# Reshaping a nanobody against Translation initiation factor IF-1

The target is Translation initiation factor IF-1, from Limisphaerales: MPGRGQWTVDAEVIACLAPGVYRARLANGHELVAFVRGRARMNAPAWQPGDHVQVVLSAYDLSSGQIVWNQESKAL

The binder is a nanobody, and its starting sequence, the first reference, is: QVQLQESGGGLVQPGGSLRLSCAASGDISSILQVGWYRQSPGKQRELVATIFLDGYTDHVYSVKGRFTISRENAKNAWYLQMNSLKPEDTGVYYCHALDRDIDNSWGQGTQVTVSS

A model of the two together, with the target as the first chain:
Amino acid sequence: MPGRGQWTVDAEVIACLAPGVYRARLANGHELVAFVRGRARMNAPAWQPGDHVQVVLSAYDLSSGQIVWNQESKAL
Amino acid sequence: QVQLQESGGGLVQPGGSLRLSCAASGDISSILQVGWYRQSPGKQRELVATIFLDGYTDHVYSVKGRFTISRENAKNAWYLQMNSLKPEDTGVYYCHALDRDIDNSWGQGTQVTVSS
Repeated sequence: MPGRGQWTVDAEVIACLAPGVYRARLANGHELVAFVRGRARMNAPAWQPGDHVQVVLSAYDLSSGQIVWNQESKAL
Repeated sequence: QVQLQESGGGLVQPGGSLRLSCAASGDISSILQVGWYRQSPGKQRELVATIFLDGYTDHVYSVKGRFTISRENAKNAWYLQMNSLKPEDTGVYYCHALDRDIDNSWGQGTQVTVSS
């Protein structure tokens, strides 16, 4: 739904820049900062280069996007 | 918060070179990414080049091989080396930083004019 200018895309993790913050690459080759919000970092997986994450993008800012994942299916 | 100040713009003939500088102050250790953007009259601001905290750089197709983004070893200044300049490179060039709080910071811009 393009009406709000936000959508979720797949991104490949390329490098870890800081805890919960990654350089990630979209299918079109665009690279951006993929991040976990501060409070959610405590429960987030530690993604590795080559992993894929779902990232929420905004038409207003394509330099970064928030990582989203299904916390209920993460038992470990 | 970071504050950014660009410098190095000017008037240059086609085929010439300029080096833009971006000096940062404030919470510099929080910066994840620096980018250069440009805006031509009547157009939207567009990305030119990006450098990430891990040193990875990327450049848009129209400037690849001519422009190079880089970071000073002391980590408080970034550069855009612009070679083989063309009239279509004319515009105001802005430095941009993204920090760990995902806040965007912009400089005031520096004018680059490539006279035909």

Structures and outcomes alike were computed, not measured: each effect came from comparing how a structure prediction model scored the interfaces. Residues are numbered sequentially along each chain.

## Lysine for Leu32, arginine for Phe52, lysine for Ile102

The first step put lysine in place of Leu32 in CDR1, arginine in place of Phe52 in CDR2 and lysine in place of Ile102 in CDR3. Binding to the target was what we examined for this triple variant, and the predicted result was a loss relative to the reference, which stayed as it was. In the reference, Leu32 sat against the target's Val21 and Val33, Phe52 covered Arg23, Glu31, Leu32 and Val33, and Ile102 met Phe35. The model settled on no reliable placement for the new side chains. Three positive charges replacing three hydrophobic groups probably suited this largely nonpolar surface poorly, though the swaps can't be separated.

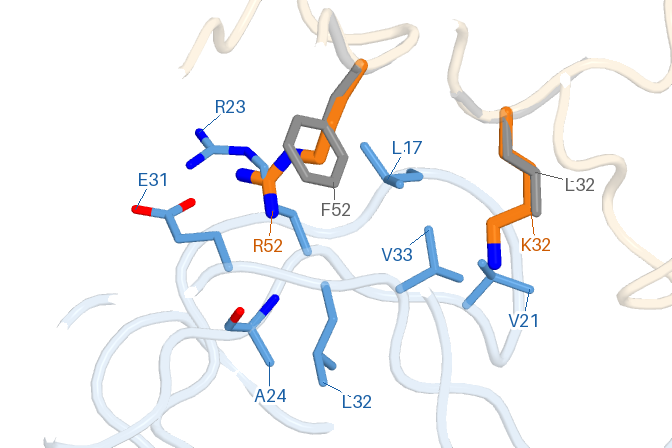
Arginine in place of Phe52 and lysine in place of Leu32, laid onto the earlier design's pose near target residues Arg23, Glu31 and Val33, with the old side chains gray, the new ones orange and the target blue. Dashes in these pictures mark polar contacts in a single prediction; the discussion ignores those that don't recur across predictions.

## Arginine for Leu32

Next came a single swap in CDR1: arginine in place of Leu32. With it, the binder was predicted to show a loss in affinity relative to the reference, so leucine stayed. Leu32 had been nestled against the target's Val21 and Val33, and no dependable pose emerged for arginine. The likely reason is simple: a charged side chain gains little from two valines.

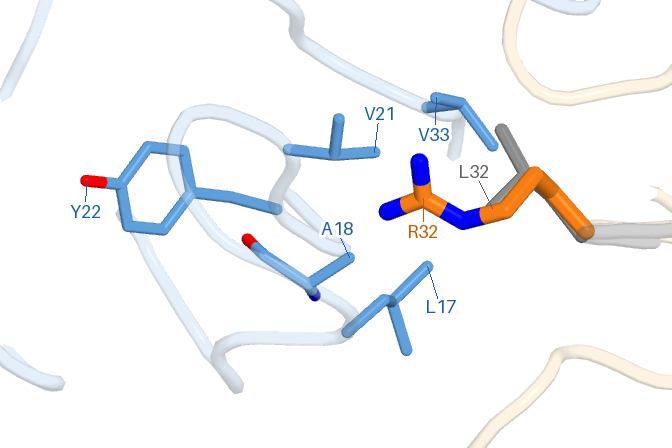
Arginine in place of Leu32, laid onto the earlier design's pose near target residues Val21 and Val33.

## Isoleucine for Leu32

The same position then took isoleucine in place of Leu32. Per the model, this swap probably did not alter affinity for the target, and the reference was kept. Isoleucine held the contact with the target's Val21 but lost the one with Val33. Elsewhere, the binder's Tyr37 gained a hydrogen bond to Ser63, and the backbone of its Arg100 gained one to Arg41. Isoleucine is as greasy as leucine and much the same size, which may be why the change cost so little.

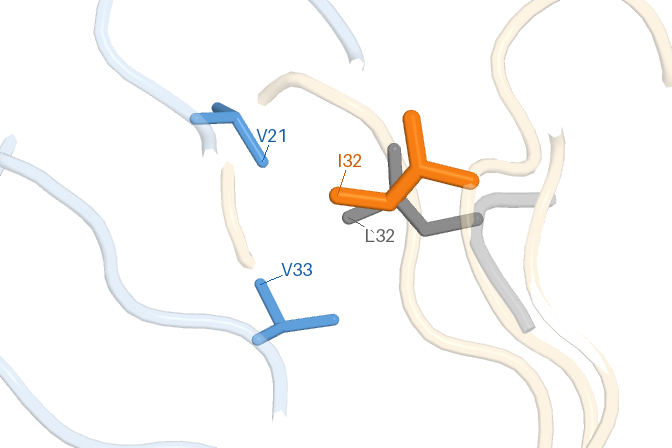
Isoleucine in place of Leu32, near target residues Val21 and Val33.

## Tyrosine for Asp54

In CDR2, this step placed tyrosine in place of Asp54. The swap appeared, in the prediction, to impair binding to the target, and aspartate remained in the reference. Asp54 had rested against the target's Leu17 and Arg23 and formed a salt bridge with that arginine. Tyrosine had no trustworthy placement. It carries no negative charge to pair with Arg23, which plausibly explains the loss, although its greater bulk changed at the same time.

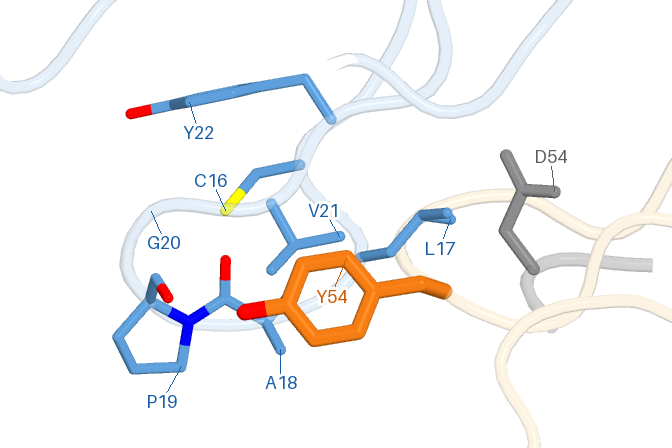
Tyrosine in place of Asp54, laid onto the earlier design's pose near target residues Leu17, Ala18 and Val21.

## Glycine for Phe52, lysine for Tyr56, alanine for Leu98

Three swaps came together here: glycine in place of Phe52, lysine in place of Tyr56, both in CDR2, and alanine in place of Leu98 in CDR3. A curator's note would read that, with all three in place, the binder was predicted to bind the target worse; the reference was unchanged. Phe52 had spanned Arg23, Glu31, Leu32 and Val33 of the target, Tyr56 had touched Arg23 and hydrogen-bonded to Glu31, and Leu98 had met Val33. None of the replacements was placed with confidence. Glycine and alanine offer far less surface than the residues they replaced, a probable cost, but the trio hides each swap's share.

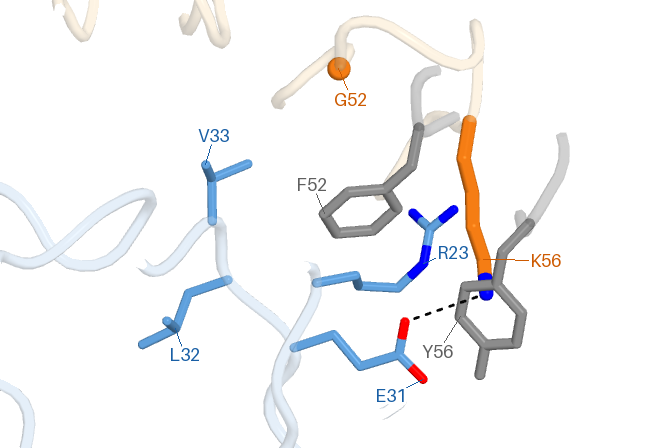
Glycine in place of Phe52 and lysine in place of Tyr56, near target residues Arg23, Glu31, Leu32 and Val33.

## Tyrosine for Leu32, glutamine for Asn104

This step paired tyrosine in place of Leu32 with glutamine in place of Asn104 in CDR3. We examined binding to the target for the pair, and the predicted result was a loss relative to the reference, which carried on unchanged. Leu32 had contacted the target's Val21 and Val33, while Asn104 had hydrogen-bonded to Asp61. Neither newcomer had a dependable pose. Tyrosine is bulkier and more polar than leucine, so it may have fitted the valines less well, but nothing here isolates it from glutamine.

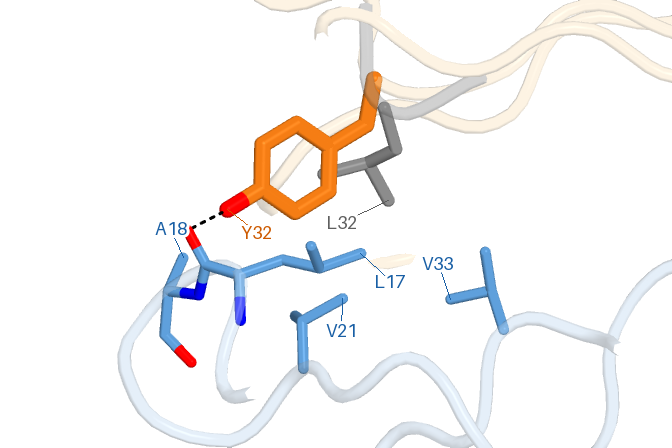
Tyrosine in place of Leu32, near target residues Leu17, Ala18, Val21 and Val33.

## Threonine for Leu53, asparagine for Asp54, asparagine for Ile102

Next, threonine went in place of Leu53 and asparagine in place of Asp54, both in CDR2, with asparagine in place of Ile102 in CDR3. After these swaps the binder was predicted to show a loss in affinity relative to the reference, and none was carried forward. Leu53 had made only marginal contact with the target's Leu17; Asp54 had its salt bridge to Arg23, and Ile102 its contact with Phe35. No firm placement came back for any replacement. A lost charge opposite Arg23 and a polar group facing Phe35 could both have contributed, in unknown proportion.

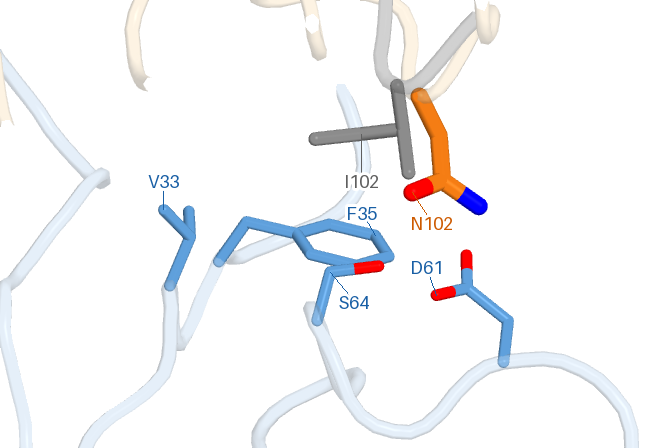
Asparagine in place of Ile102, laid onto the earlier design's pose near target residues Val33, Phe35, Asp61 and Ser64.

## Arginine for Phe52, phenylalanine for Leu53, leucine for Asp54

Three neighbours in CDR2 changed at once: arginine in place of Phe52, phenylalanine in place of Leu53 and leucine in place of Asp54. Per the model, the set probably lowered affinity for the target, and the reference stood. Before, Phe52 had lain over Arg23, Glu31, Leu32 and Val33 of the target, and Asp54 had paired with Arg23. Afterwards the modelled contacts could not be trusted. The swaps removed a negative charge and added a positive one near Arg23, so repulsion is a fair suspicion for the group as a whole.

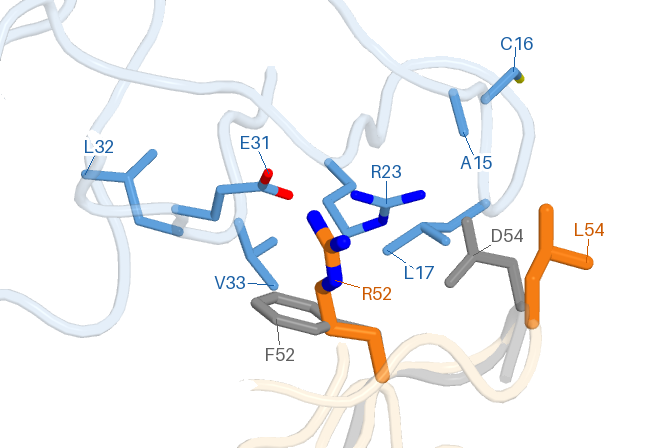
Arginine in place of Phe52 and leucine in place of Asp54, laid onto the earlier design's pose near target residues Leu17, Arg23, Glu31 and Val33.

## Asparagine for Asp54

Now a single swap in CDR2: asparagine in place of Asp54. It appeared, by prediction, to impair binding to the target, and aspartate stayed. Asparagine is almost the same size as aspartate and still polar, but it has no charge. Asp54 had bridged to the target's Arg23 and touched Leu17, whereas asparagine found no reliable pose. Since little but the charge had changed, the salt bridge looks like the valuable part.

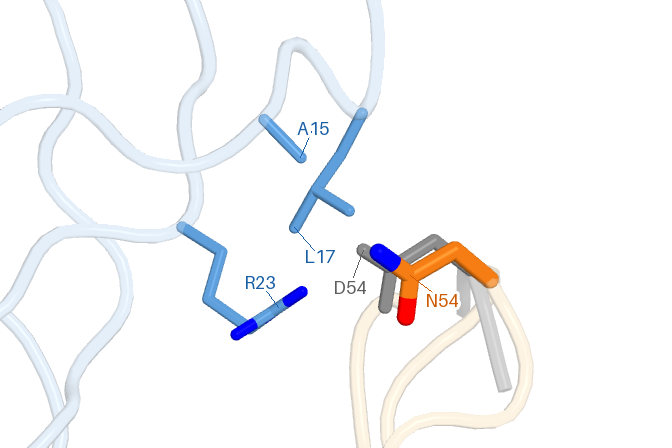
Asparagine in place of Asp54, laid onto the earlier design's pose near target residues Ala15, Leu17 and Arg23.

## Histidine for Tyr56, threonine for Asp58, isoleucine for His96

This step combined histidine in place of Tyr56 and threonine in place of Asp58, in CDR2, with isoleucine in place of His96 in CDR3. The curator's note this time: with the three in place, the binder was predicted to bind the target better, and all three entered the new reference. Tyr56 had hydrogen-bonded to the target's Glu31; His56 bonded to both Arg23 and Glu31. Asp58 had made no steady contact, while Thr58 rested on Glu31. Ile96 gave up a marginal touch on Ser63. Removing aspartate's negative charge near Glu31 may have helped, but the gain belongs to the set.

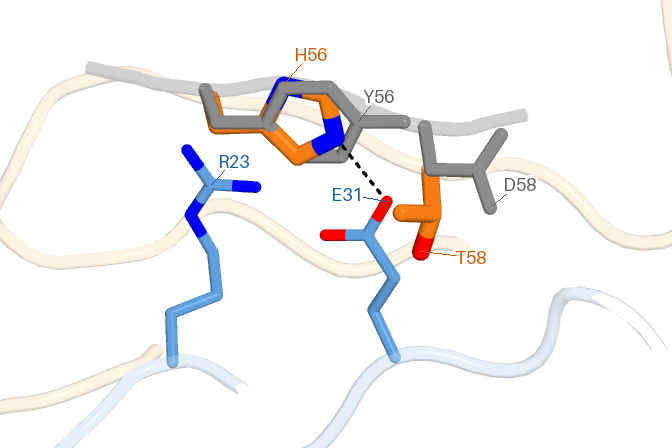
Histidine in place of Tyr56 and threonine in place of Asp58, near target residues Arg23 and Glu31.

## Leucine for Arg100

In CDR3, leucine went in place of Arg100. Binding to the target was examined for this single swap, and the predicted result was a gain over the reference, so Leu100 was carried forward. Arg100 had only brushed the target's Ala18. Leu100 formed a hydrogen bond to Arg41 through its backbone. Around it, the binder's Gln33 and Ile96 came to rest on Leu62, and Tyr37 bonded to the backbone of Asp61. Taking a positive charge away from the neighbourhood of Arg41 probably eased the fit.

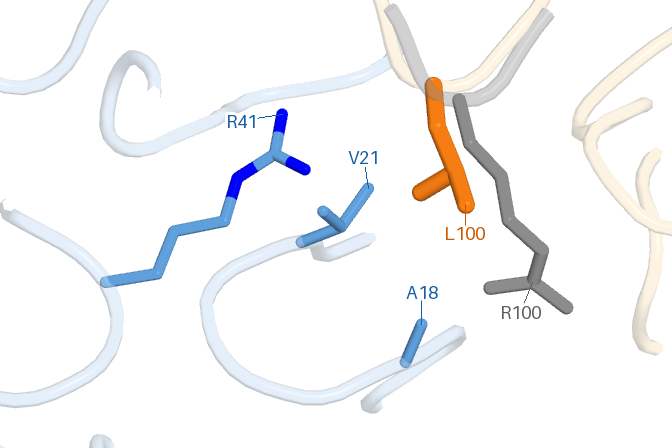
Leucine in place of Arg100, near target residues Ala18, Val21 and Arg41.

## Aspartate for His56, histidine for Ile96, lysine for Leu100

Three recently changed positions moved again: aspartate in place of His56, histidine in place of Ile96 and lysine in place of Leu100. After these swaps, the binder was predicted to show a large loss in affinity relative to the reference, which held. His56 had touched the target's Arg23 and hydrogen-bonded to Glu31, Ile96 had met Asp61 and Leu62, and Leu100 had its backbone bond to Arg41. The replacements had no credible placement. Aspartate facing Glu31 and lysine near Arg41 each set like charges close together, a likely though unseparated cause.

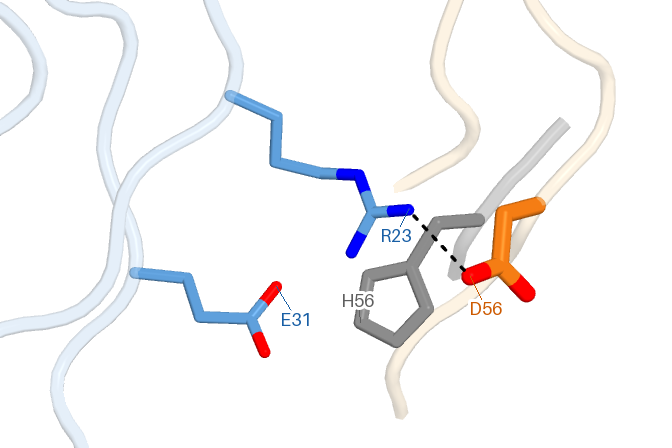
Aspartate in place of His56, near target residues Arg23 and Glu31.

## Proline for Ile102

A lone CDR3 swap followed: proline in place of Ile102. Per the model, it probably lowered affinity for the target, and by a wide margin, so isoleucine stayed. Ile102 had sat against the target's Phe35; proline's position could not be modelled reliably. Proline is also nonpolar, so polarity is not the obvious culprit. Its smaller, rigid ring may have filled the space less well or disturbed the loop.

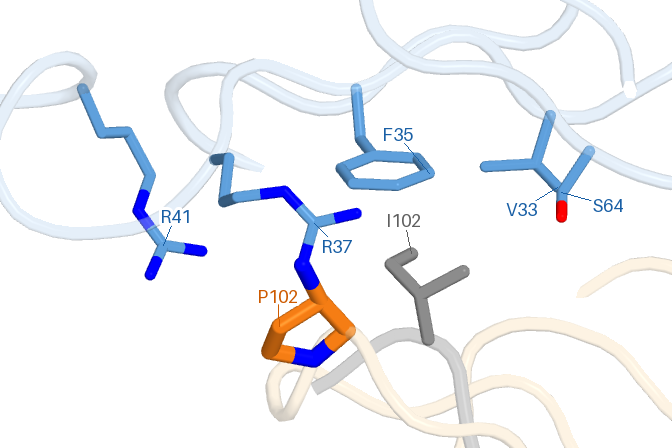
Proline in place of Ile102, near target residues Val33, Phe35, Arg37, Arg41 and Ser64.

## Serine for Leu32, serine for His56, isoleucine for Leu100

This step set serine in place of Leu32, serine in place of His56 and isoleucine in place of Leu100. Together they appeared to impair binding to the target severely, again by prediction, and the reference was retained. Leu32 had covered Val21 and Val33 of the target, His56 had engaged Arg23 and Glu31, and Leu100 had bonded to Arg41 through its backbone. No solid pose was found for the new residues. Serine is small and polar, a probable poor match for the two valines, but the three effects remain tangled.

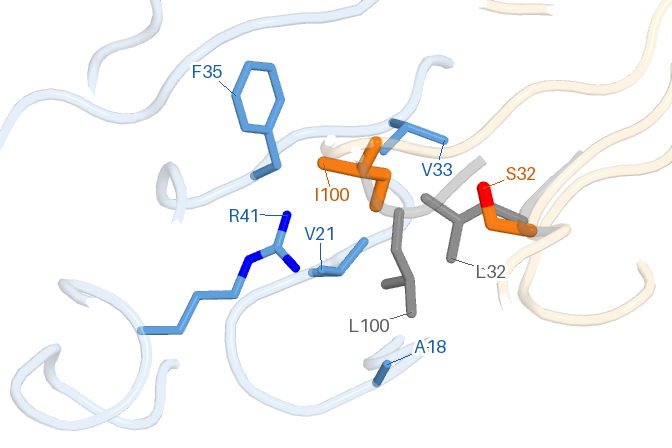
Isoleucine in place of Leu100 and serine in place of Leu32, laid onto the earlier design's pose near target residues Val21, Val33, Phe35 and Arg41.

## Isoleucine for Phe52, arginine for Leu53, valine for Leu100

Here isoleucine went in place of Phe52, arginine in place of Leu53 and valine in place of Leu100. The curator's note: with these in place, the binder was predicted to bind the target much worse, and the reference did not move. This time there were contacts to compare. Ile52 kept Arg23 and Val33 of the target and added Leu17, but lost Glu31 and Leu32. Arg53 only grazed Leu17, where Leu53 had sat firmly. Val100 kept the backbone bond to Arg41. The whole pose shifted, and the loss of phenylalanine's broad aromatic face may be part of the reason.

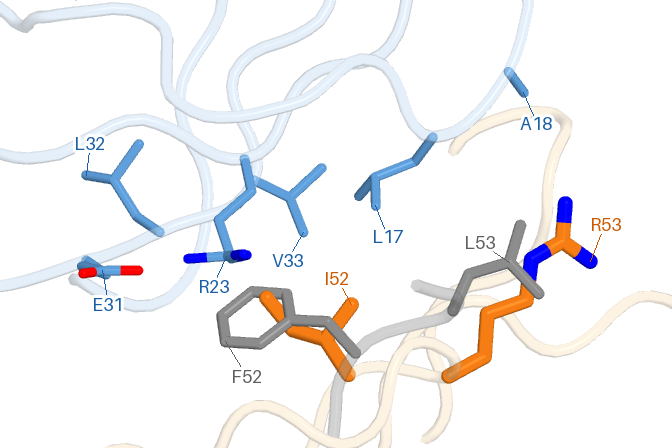
Isoleucine in place of Phe52 and arginine in place of Leu53, near target residues Leu17, Arg23, Glu31 and Val33.

## Histidine for Ile96, glutamine for Asn104

Two CDR3 swaps came next: histidine in place of Ile96, restoring the original residue, and glutamine in place of Asn104. Binding to the target was examined for the pair, and the predicted result was a gain over the reference; both went forward. His96 dropped the target's Asp61 and Leu62 for a faint touch on Ser63. Asn104 had bonded to the backbone of Leu62, whereas Gln104 bonded to Asp61 itself. Glutamine's longer, still polar side chain may have made that easier. Some contacts with Leu62 disappeared, so the tally alone doesn't explain the gain.

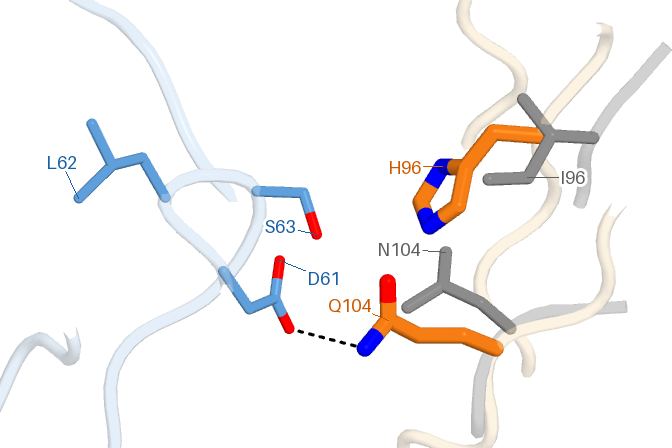
Glutamine in place of Asn104 and histidine in place of Ile96, near target residues Asp61, Leu62 and Ser63.

## Tyrosine for Leu100

The last swap put tyrosine in place of Leu100 in CDR3. After it, the binder was predicted to show parity in affinity with the reference, and leucine was kept. Tyr100 retained the backbone bond to the target's Arg41 and added a side-chain bond to it, another to the backbone of Pro19, and contacts with Ala18 and Val21. Why so many additions brought no predicted gain, the contacts don't say.

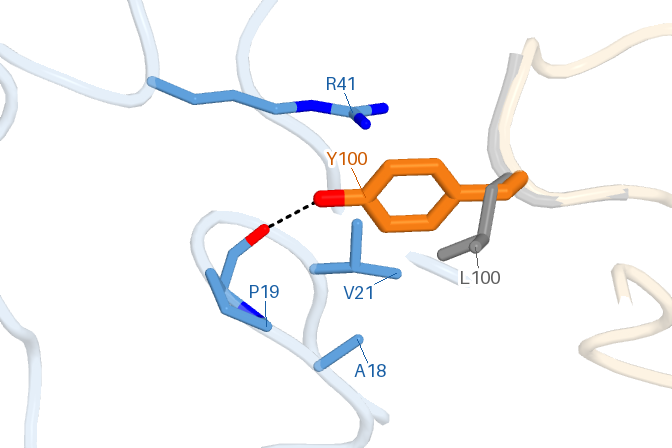
Tyrosine in place of Leu100, near target residues Ala18, Pro19, Val21 and Arg41.

## The design that came out on top

The best design was therefore the reference from the histidine and glutamine step, predicted to bind far better than the start. It differs from the start by His56, Thr58, Leu100 and Gln104: QVQLQESGGGLVQPGGSLRLSCAASGDISSILQVGWYRQSPGKQRELVATIFLDGHTTHVYSVKGRFTISRENAKNAWYLQMNSLKPEDTGVYYCHALDLDIDQSWGQGTQVTVSS

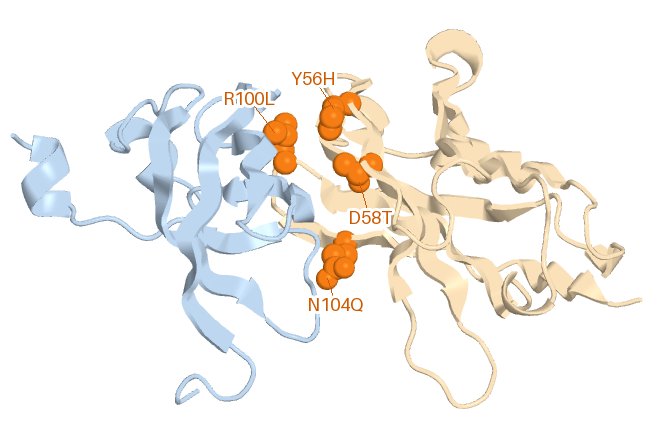
The whole final complex, with the target pale blue, the binder pale orange and the side chains that differ from the start shown as orange spheres.

## What this target wants from a binder

The predictions favor a hydrophobic core with charged and polar contacts around it. At position 32, leucine or isoleucine suits the target's Val21 and Val33; arginine alone lost, and lysine, tyrosine and serine all sat in losing groups. Phe52 spans Arg23 to Val33, and arginine, glycine and isoleucine there appeared only in losing combinations, so its importance is likely but not isolated. Leu98, against Val33, rests on similar, thinner evidence. Ile102 should stay beside Phe35: proline alone cost a great deal, and lysine and asparagine belonged to losing sets.

The clearest polar lesson is Asp54. Facing Arg23, it needs its negative charge, since even asparagine lost. At position 56, histidine, which can reach both Arg23 and Glu31, is favored, with threonine at 58, though those two arrived together. Aspartate, facing Glu31 at 56, is best avoided.

Near Arg41, position 100 did better with leucine than with arginine, and tyrosine matched it; another positive charge there looks unwise. At 104, a polar side chain that can bond to Asp61 fits, with glutamine favored only as half of a pair. Position 96 remains unsettled, as both isoleucine and histidine took part in gains.